The starting design is a nanobody modelled against a nuclear transport factor 2 family protein from Streptomyces, with all three CDR loops touching the target. Residues are numbered sequentially along each chain, without an antibody numbering scheme.

Target sequence: MTLDFSSVIDLPPMTVPLDEYVQVLGQAFAPFSATHHTITGHVIEIDGDRATLHAHVRAEHWVPTERAGGGPDRWLVIGFYDNEAIRTPQGWRLSSVKLTATHQENAHLPGPAPVT

Starting nanobody: EVQLVESGGGLVEAGGSLRLSCVASGLLFRYFSMAWFRQVPGQEREFVSHISSRNGSTYYADSVKGRFTISRDNAKNAMYLQMNELKPDDTAVYYCAAAFGGRKGPYNPSSYGFWGQGTQVTVSS

Backbone model:
């Protein structure tokens, strides 16, 4: 499956095995003390064995207070998912996940950026 | 069960060299940017160096630029810090840190979700 989080994370789009995808997300979110992700406005289009999904997302992530260093402790992402799925004999499976961020607050919290 | 374990610290004379290692276990290492921070007792953690997961781009604090070299080996799940021309002011506990992908603020400790236990570096004058 293809992952494209390049709008929020300094990683290019990449292809990963489905089981590795779950591990990547688990490790990406493990450092947060809390997360809350709201996904709404689902538009699903099915064409045979392929489907597309568009949805709005509001994703909130908190770091532990001591890691915040006296600054803001919540990373906010607002945007869209544009996902694809394929039908298999075992049911539907995600084949592509793309996040497009339209607004963020405290974007430094999930990881570093180049120093200019 | 992510663990970051630093090694290679010790006592060295001013002008000498040390090579620090950080080995990650349980981490999908290639997806993580890595950094070194250091801390003197009673002070906040200070950024030393960073190496990006995306393209291997490196960044250094001004106080160490030209003397320290960060590198990584994804096959060994390891990051290294070659420290040359060591000064007494480099004396600190050195910490390895990891962050998923990369964002703004490589010098900000709050950007890093996984940390090692630290290794002592002592530079005698």
């Amino acid at each position: 499956m293809t992952l494209d989080f390049s709008s929020v994370i300094d990683l290019p789009p990449m292809t990963v095995p489905l089981d590795e995808y779950v591990q990547v997300l688990g490790q990406a979110f493990a450092p947060f003390s809390a997360t809350h992700h709201t996904i709404t406005g689902h538009v699903i289009e099915i064409d045979g064995d392929r489907a597309t999904l568009h949805a709005h997302v509001r994703a909130e992530h908190w770091v532990p207070t001591e890691r915040a260093g006296g600054g803001p402790d919540r990373w906010l992402v607002i945007g869209f998912y544009d996902n694809e799925a394929i039908r298999t004999p075992q049911g539907w499976r995600l084949s592509s996940v793309k996040l497009t961020a339209t607004h963020q607050e405290n974007a430094h919290l999930p990881g570093p950026a180049p120093v200019t | 069960e992510v663990q970051l374990v630093e090694s290679g610290g010790g006592l060295v004379e001013a002008g000498g060299s040390l090579r620090l290692s950080c080995v990650a276990s349980g981490l999908l290492f290639r997806y993580f940017s890595m950094a070194w921070f250091r801390q003197v007792p009673g002070q906040e953690r200070e950024f030393v160096s960073h190496i990006s997961s995306r393209n291997g781009s490196t960044y250094y604090a001004d106080s160490v630029k030209g003397r320290f070299t960060i590198s990584r080996d994804n096959a060994k799940n390891a990051m290294y810090l070659q420290m040359n021309e060591l000064k007494p002011d480099d004396t600190a506990v050195y910490y390895c840190a990891a962050a998923f992908g990369g964002r703004k603020g490589p010098y900000n400790p709050s950007s890093y979700g996984f940390w090692g236990q630290g290794t002592q570096v002592t530079v005698s004058s």

CDR1 lies along a target helix, with binder Leu28, Tyr31 and Phe32 against the stretch from Glu20 to Gln27. In CDR2, Arg54 forms a salt bridge with target Asp10. CDR3 sets Phe100 against target Ile9, Val24 and Ala28, and Phe114 against Gln27, Ala30 and Pro31, and also reaches target Asp10, Arg67 and Pro110.

All structures and binding outcomes here come from computational prediction, and none has been measured. Each round makes substitutions in the reference, the best binder so far.

Round 1 combines p.Arg103Pro/p.Ser110Leu in CDR3 and leaves predicted binding about the same. Proline gives up the arginine's contact with target Pro110, while leucine keeps the serine's contact with target Arg67 and adds a hydrogen bond to it through the binder backbone. The pose shifts, and gains and losses may cancel. The starting design remains the reference.

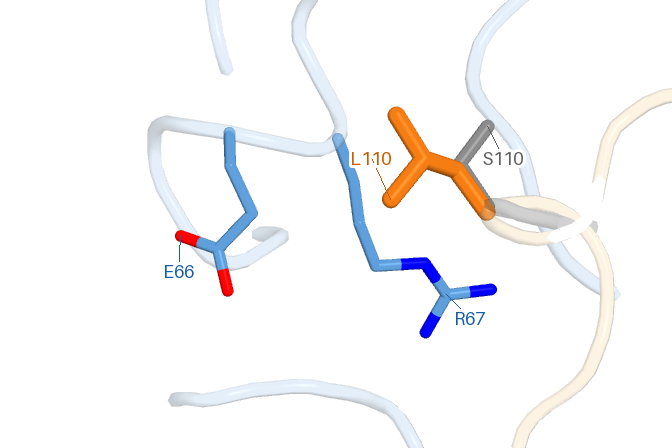
The p.Ser110Leu site near target Glu66 and Arg67, with the old binder laid onto the new pose, the old side chain gray, the new one orange and target residues blue. Only one of the repeated predictions is pictured each time, with dashes for its possible hydrogen bonds; the discussion ignores those that don't recur across predictions.

In round 2, p.Arg103Lys makes no appreciable difference to the prediction. Lysine keeps the positive charge and trades target Pro110 for packing on Trp75 and hydrogen bonds to the backbone of Ala107 and Leu109. These new contacts bring no net advantage, so arginine stays.

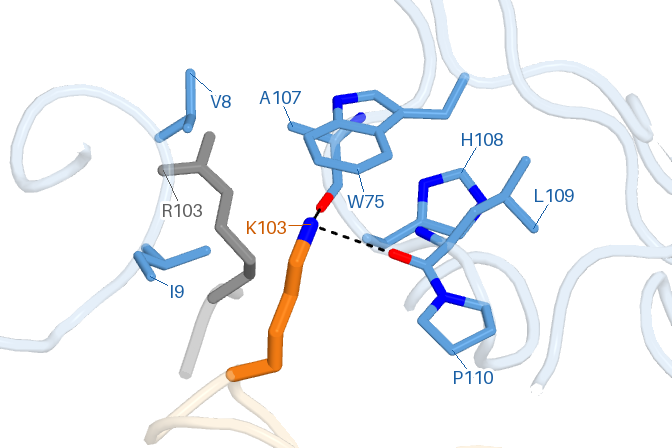
Close-up of p.Arg103Lys with target residues including Trp75, Ala107, Leu109 and Pro110.

Round 3 tries p.Gly102Val in CDR3, which is predicted to strengthen binding. Glycine held target Asp10 only through a backbone hydrogen bond; valine still bonds through its backbone and also packs against that residue. The pose shifts, bringing binder Arg103 onto target Trp75 and breaking the salt bridge from binder Arg54. The added packing, perhaps with a stiffer loop, plausibly outweighs that loss. This design becomes the reference.

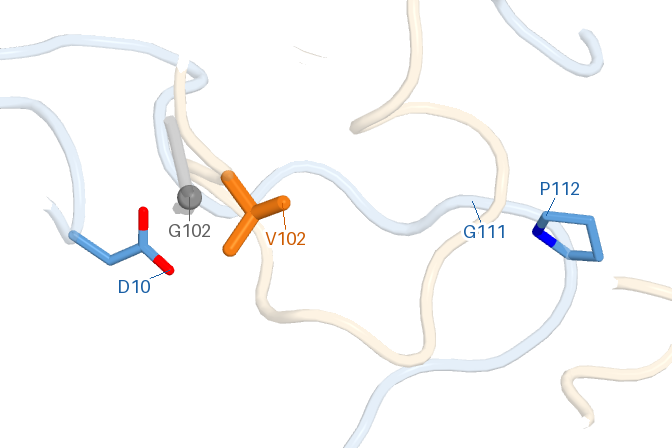
Close-up of p.Gly102Val with target Asp10, Gly111 and Pro112.

With p.Phe32Tyr/p.Gly113Ala, round 4 comes out far behind in the prediction. In the reference, binder Phe32 rests on target Gln27, and Gly113 just grazes target Pro31 and Arg67. The variant cannot be placed reliably, so its contacts are unknown. Either the added hydroxyl or the added methyl could be responsible, and neither is kept.

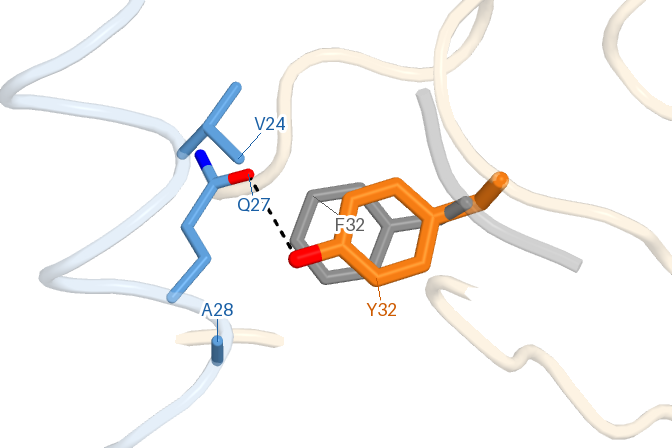
Close-up of p.Phe32Tyr with target Val24, Gln27 and Ala28.

Round 5, p.Ser53Tyr/p.Arg103Asn, gives a poorer predicted binder. In CDR2, where serine only brushed target Leu11, tyrosine covers Leu11, Pro12 and Met14 and hydrogen-bonds to the Pro12 backbone. However, the shorter asparagine loses the arginine's contact with target Trp75, and binder Val102 loses a hydrogen bond to Asp10. The CDR3 losses may outweigh the CDR2 gains, though the substitutions cannot be judged separately. Both are dropped.

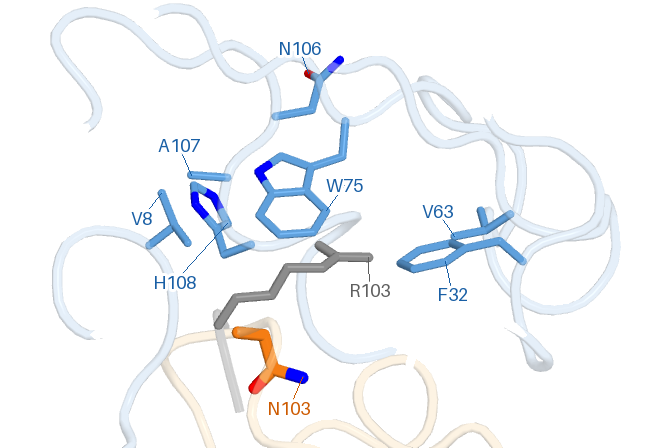
Close-up of p.Arg103Asn with target residues including Val8, Trp75 and Ala107.

In round 6, p.Phe100Val is predicted to weaken binding greatly. The phenylalanine ring sits among target Ile9, Met14, Val24 and Ala28, and with valine no dependable pose emerges. Valine is also hydrophobic, but probably too small to fill this patch. Phenylalanine stays.

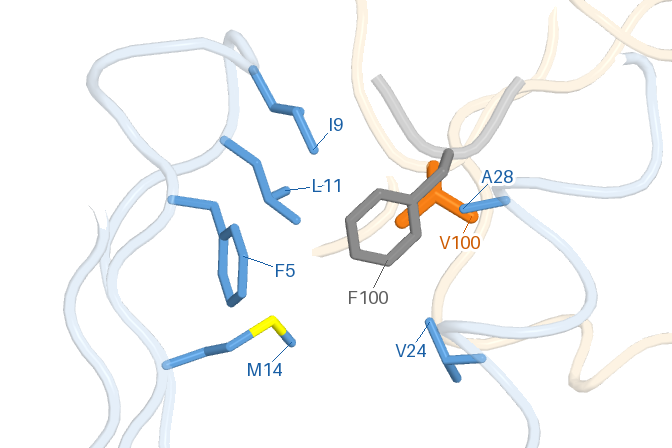
Close-up of p.Phe100Val with target residues including Ile9, Met14, Val24 and Ala28.

Round 7 makes p.Gly113Asp, and the design is predicted to bind much more weakly. The glycine has only marginal contact with target Pro31 and Arg67, yet replacing it leaves the pose uncertain, despite the nearby positive charge. This position may have no room for a side chain, or may need a backbone shape that favors glycine. The reference is unchanged.

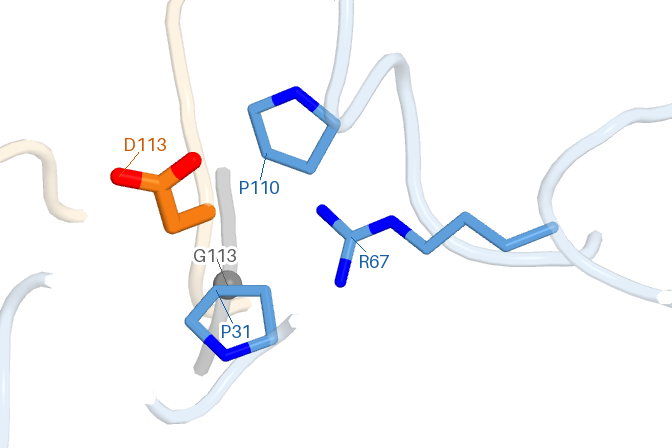
Close-up of p.Gly113Asp with target Pro31, Arg67 and Pro110.

Predicted binding holds level in round 8, with p.Pro109Ala in CDR3. Alanine packs on target Pro112 as proline did, and binder Arg103 gains a hydrogen bond to the target Leu109 backbone. The proline ring appears dispensable, but with no gain the substitution is not adopted.

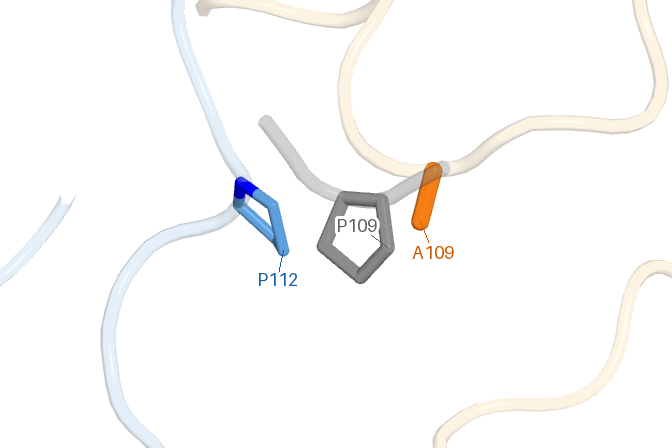
Close-up of p.Pro109Ala with target Pro112.

Round 9 pairs p.Ser52Arg/p.Asn55Asp in CDR2 and comes out ahead in the prediction. The long arginine packs on target Leu11, which serine hardly reached, while position 55 has no lasting target contact before or after. Binder Arg103 also picks up target Ile9 and the Leu109 backbone. Arg52 is the more obvious contributor, but neither substitution is tested alone. Both enter the reference.

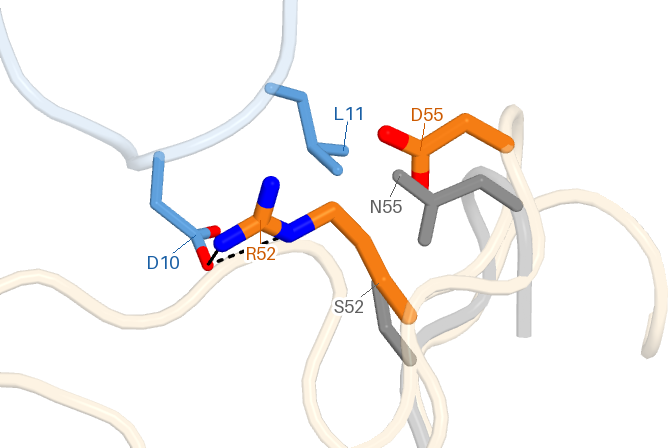
Close-up of p.Ser52Arg/p.Asn55Asp with target Asp10 and Leu11.

In round 10, p.Ser33Gly in CDR1 is predicted to weaken binding. Serine's faint contact with target Leu11 disappears. Further away, binder Val102 loses its hydrogen bonds to target Asp10, and Arg103 leaves Val8. The serine may therefore help hold CDR3 in position, and it is retained.

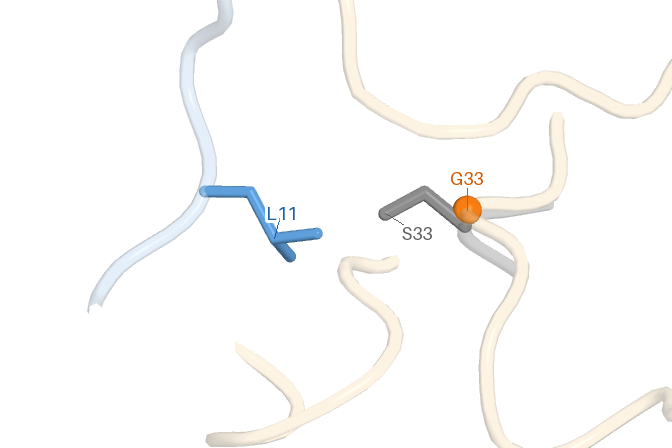
Close-up of p.Ser33Gly with target Leu11.

The design in round 11 carries p.Arg103Tyr and is a poorer predicted binder. In the current reference, the arginine lies against target Val8, Ile9 and Trp75 and hydrogen-bonds to the backbone of Ala107 and Leu109. Tyrosine merely skims Ala107, and binder Lys104 and Ser110 also lose contacts. A rigid ring seems unable to follow the arginine's path, so the reference stands.

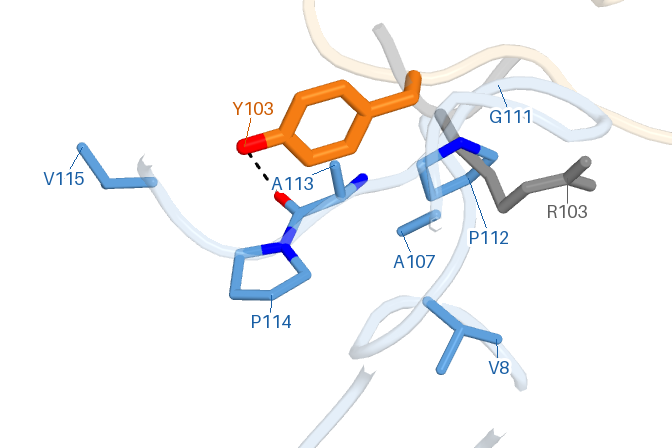
Close-up of p.Arg103Tyr with target residues including Val8, Ala107 and Pro112.

Round 12 introduces p.Ser111Gln in CDR3, and the design is predicted to bind more tightly. Serine lay at the edge of contact with target His108 and Pro110, whereas the longer glutamine hydrogen-bonds to the backbone of Ala107 and His108. An amide suits exposed backbone, which probably offsets losses such as the bond from binder Tyr112 to target Arg67. Gln111 joins the reference.

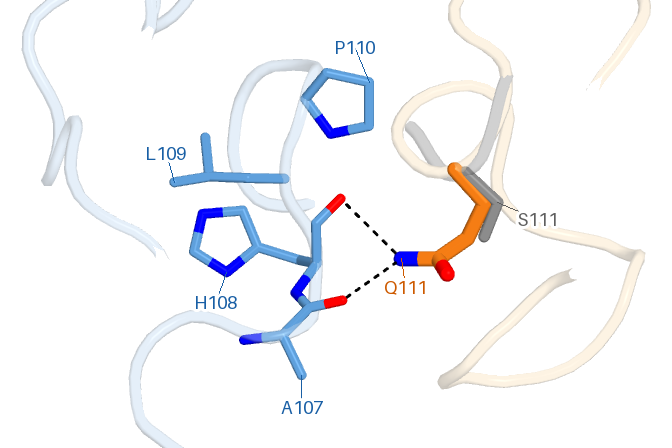
Close-up of p.Ser111Gln with target Ala107, His108, Leu109 and Pro110.

In round 13, p.Leu28Asn/p.Phe32Leu falls far behind in the prediction. Asn28 keeps the backbone bond to target Gln27, but exchanges leucine's packing on Gln23 and Val24 for a hydrogen bond to Gln23. Leu32 scarcely reaches Gln27, where phenylalanine covered both Gln27 and Ala28. Reduced hydrophobic cover of the helix is a likely cause, and the pair is discarded.

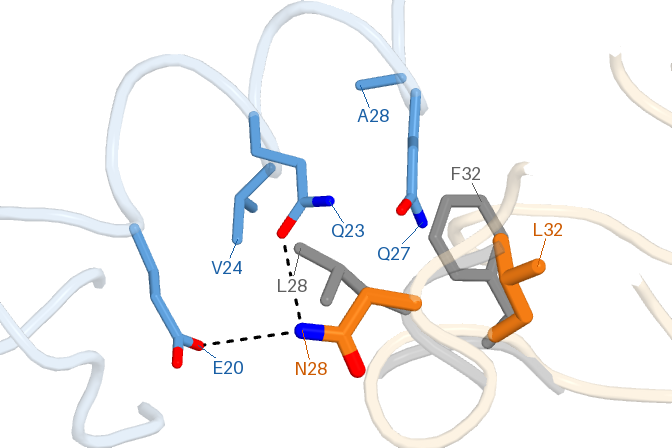
Close-up of p.Leu28Asn/p.Phe32Leu with target residues including Gln23, Val24, Gln27 and Ala28.

Round 14 tests p.Phe32Leu alone, giving a much poorer predicted binder. With the ring removed from target Gln27 and Ala28, the nanobody has no convincing pose. This substitution could by itself explain round 13, leaving the effect of Asn28 unresolved. Phe32 stays.

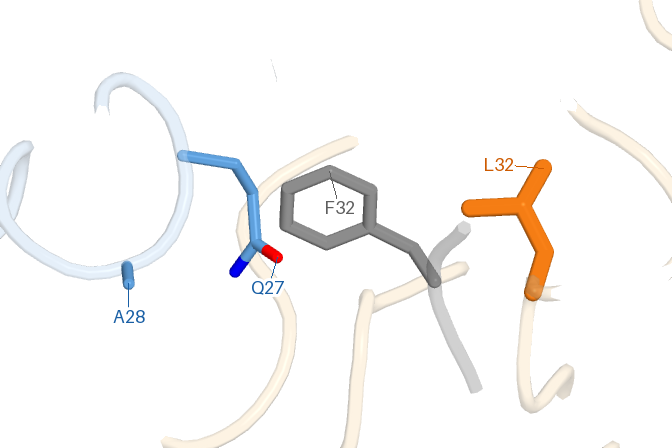
Close-up of p.Phe32Leu with target Gln27 and Ala28.

For round 15, p.Phe32Ser/p.Val102Leu is predicted to weaken binding sharply. Ser32 loses contact with the helix, and binder Tyr31 comes away from target Glu20 and Val24. Leu102 only grazes target Asp10, without valine's packing or backbone bonds. Both sites lose contacts, so the cost of leucine cannot be isolated. Neither substitution is carried forward.

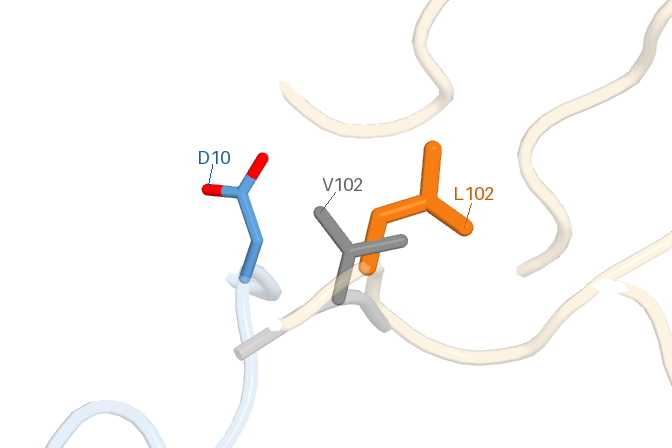
Close-up of p.Val102Leu with target Asp10.

Round 16 makes p.Asn108Asp in CDR3, and this design is predicted to bind far more weakly. Asparagine only brushed target Pro114, and aspartate has no stable target contact, a difference too small to explain the result. Elsewhere, binder Arg52 loses a salt bridge to target Asp10, Ser110 leaves Gly111, and Gln111 loses its bond to Ala107. The new charge may disturb the loop's shape. Asn108 is kept.

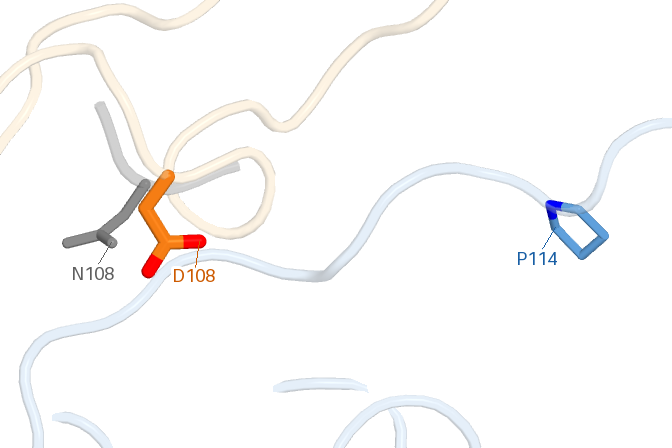
Close-up of p.Asn108Asp with target Pro114.

The best design overall is the reference from round 12, carrying p.Ser52Arg/p.Asn55Asp/p.Gly102Val/p.Ser111Gln. It is predicted to bind far more tightly than the starting design, with a confidently modelled interface.

Final nanobody: EVQLVESGGGLVEAGGSLRLSCVASGLLFRYFSMAWFRQVPGQEREFVSHIRSRDGSTYYADSVKGRFTISRDNAKNAMYLQMNELKPDDTAVYYCAAAFGVRKGPYNPSQYGFWGQGTQVTVSS

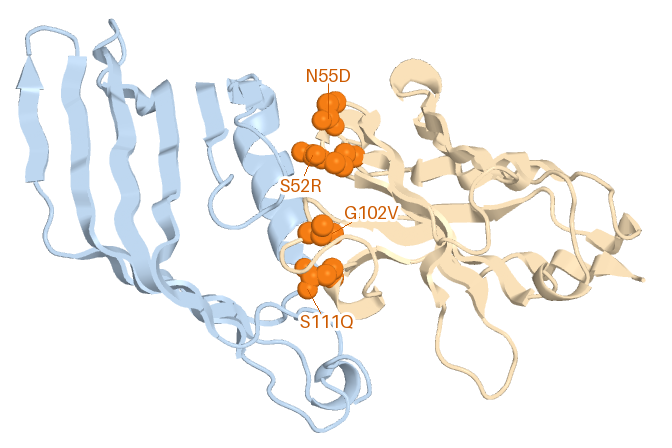
The whole final complex, with the target pale blue, the binder pale orange and side chains that differ from the start shown as orange spheres.

The predictions favor a binder with aromatic cover over the target's helix and adjoining hydrophobic patch: Phe100 against target Phe5, Ile9, Met14, Val24 and Ala28, and Phe32 against Gln27 and Ala28. Binder Leu28, Tyr31 and Phe114 extend this surface, although none is varied alone.

Around that core, they favor a compact branched residue, Val102, that packs on target Asp10 while bonding through its backbone. Arg52, introduced together with Asp55, supplies a complementary charge for Asp10. The target backbone from Ala107 to Leu109 suits long hydrogen-bond donors, namely Gln111 and Arg103, with lysine comparable at 103 in the starting design.

The predictions argue against shrinking Phe32 or Phe100, putting tyrosine at 103 or glycine at 33, and placing aspartate at 108 or 113. Binder Ser33, Asn108 and Gly113 have little side-chain contact with the target, yet replacing each costs predicted binding, so sparse contact does not mean a position is free to change.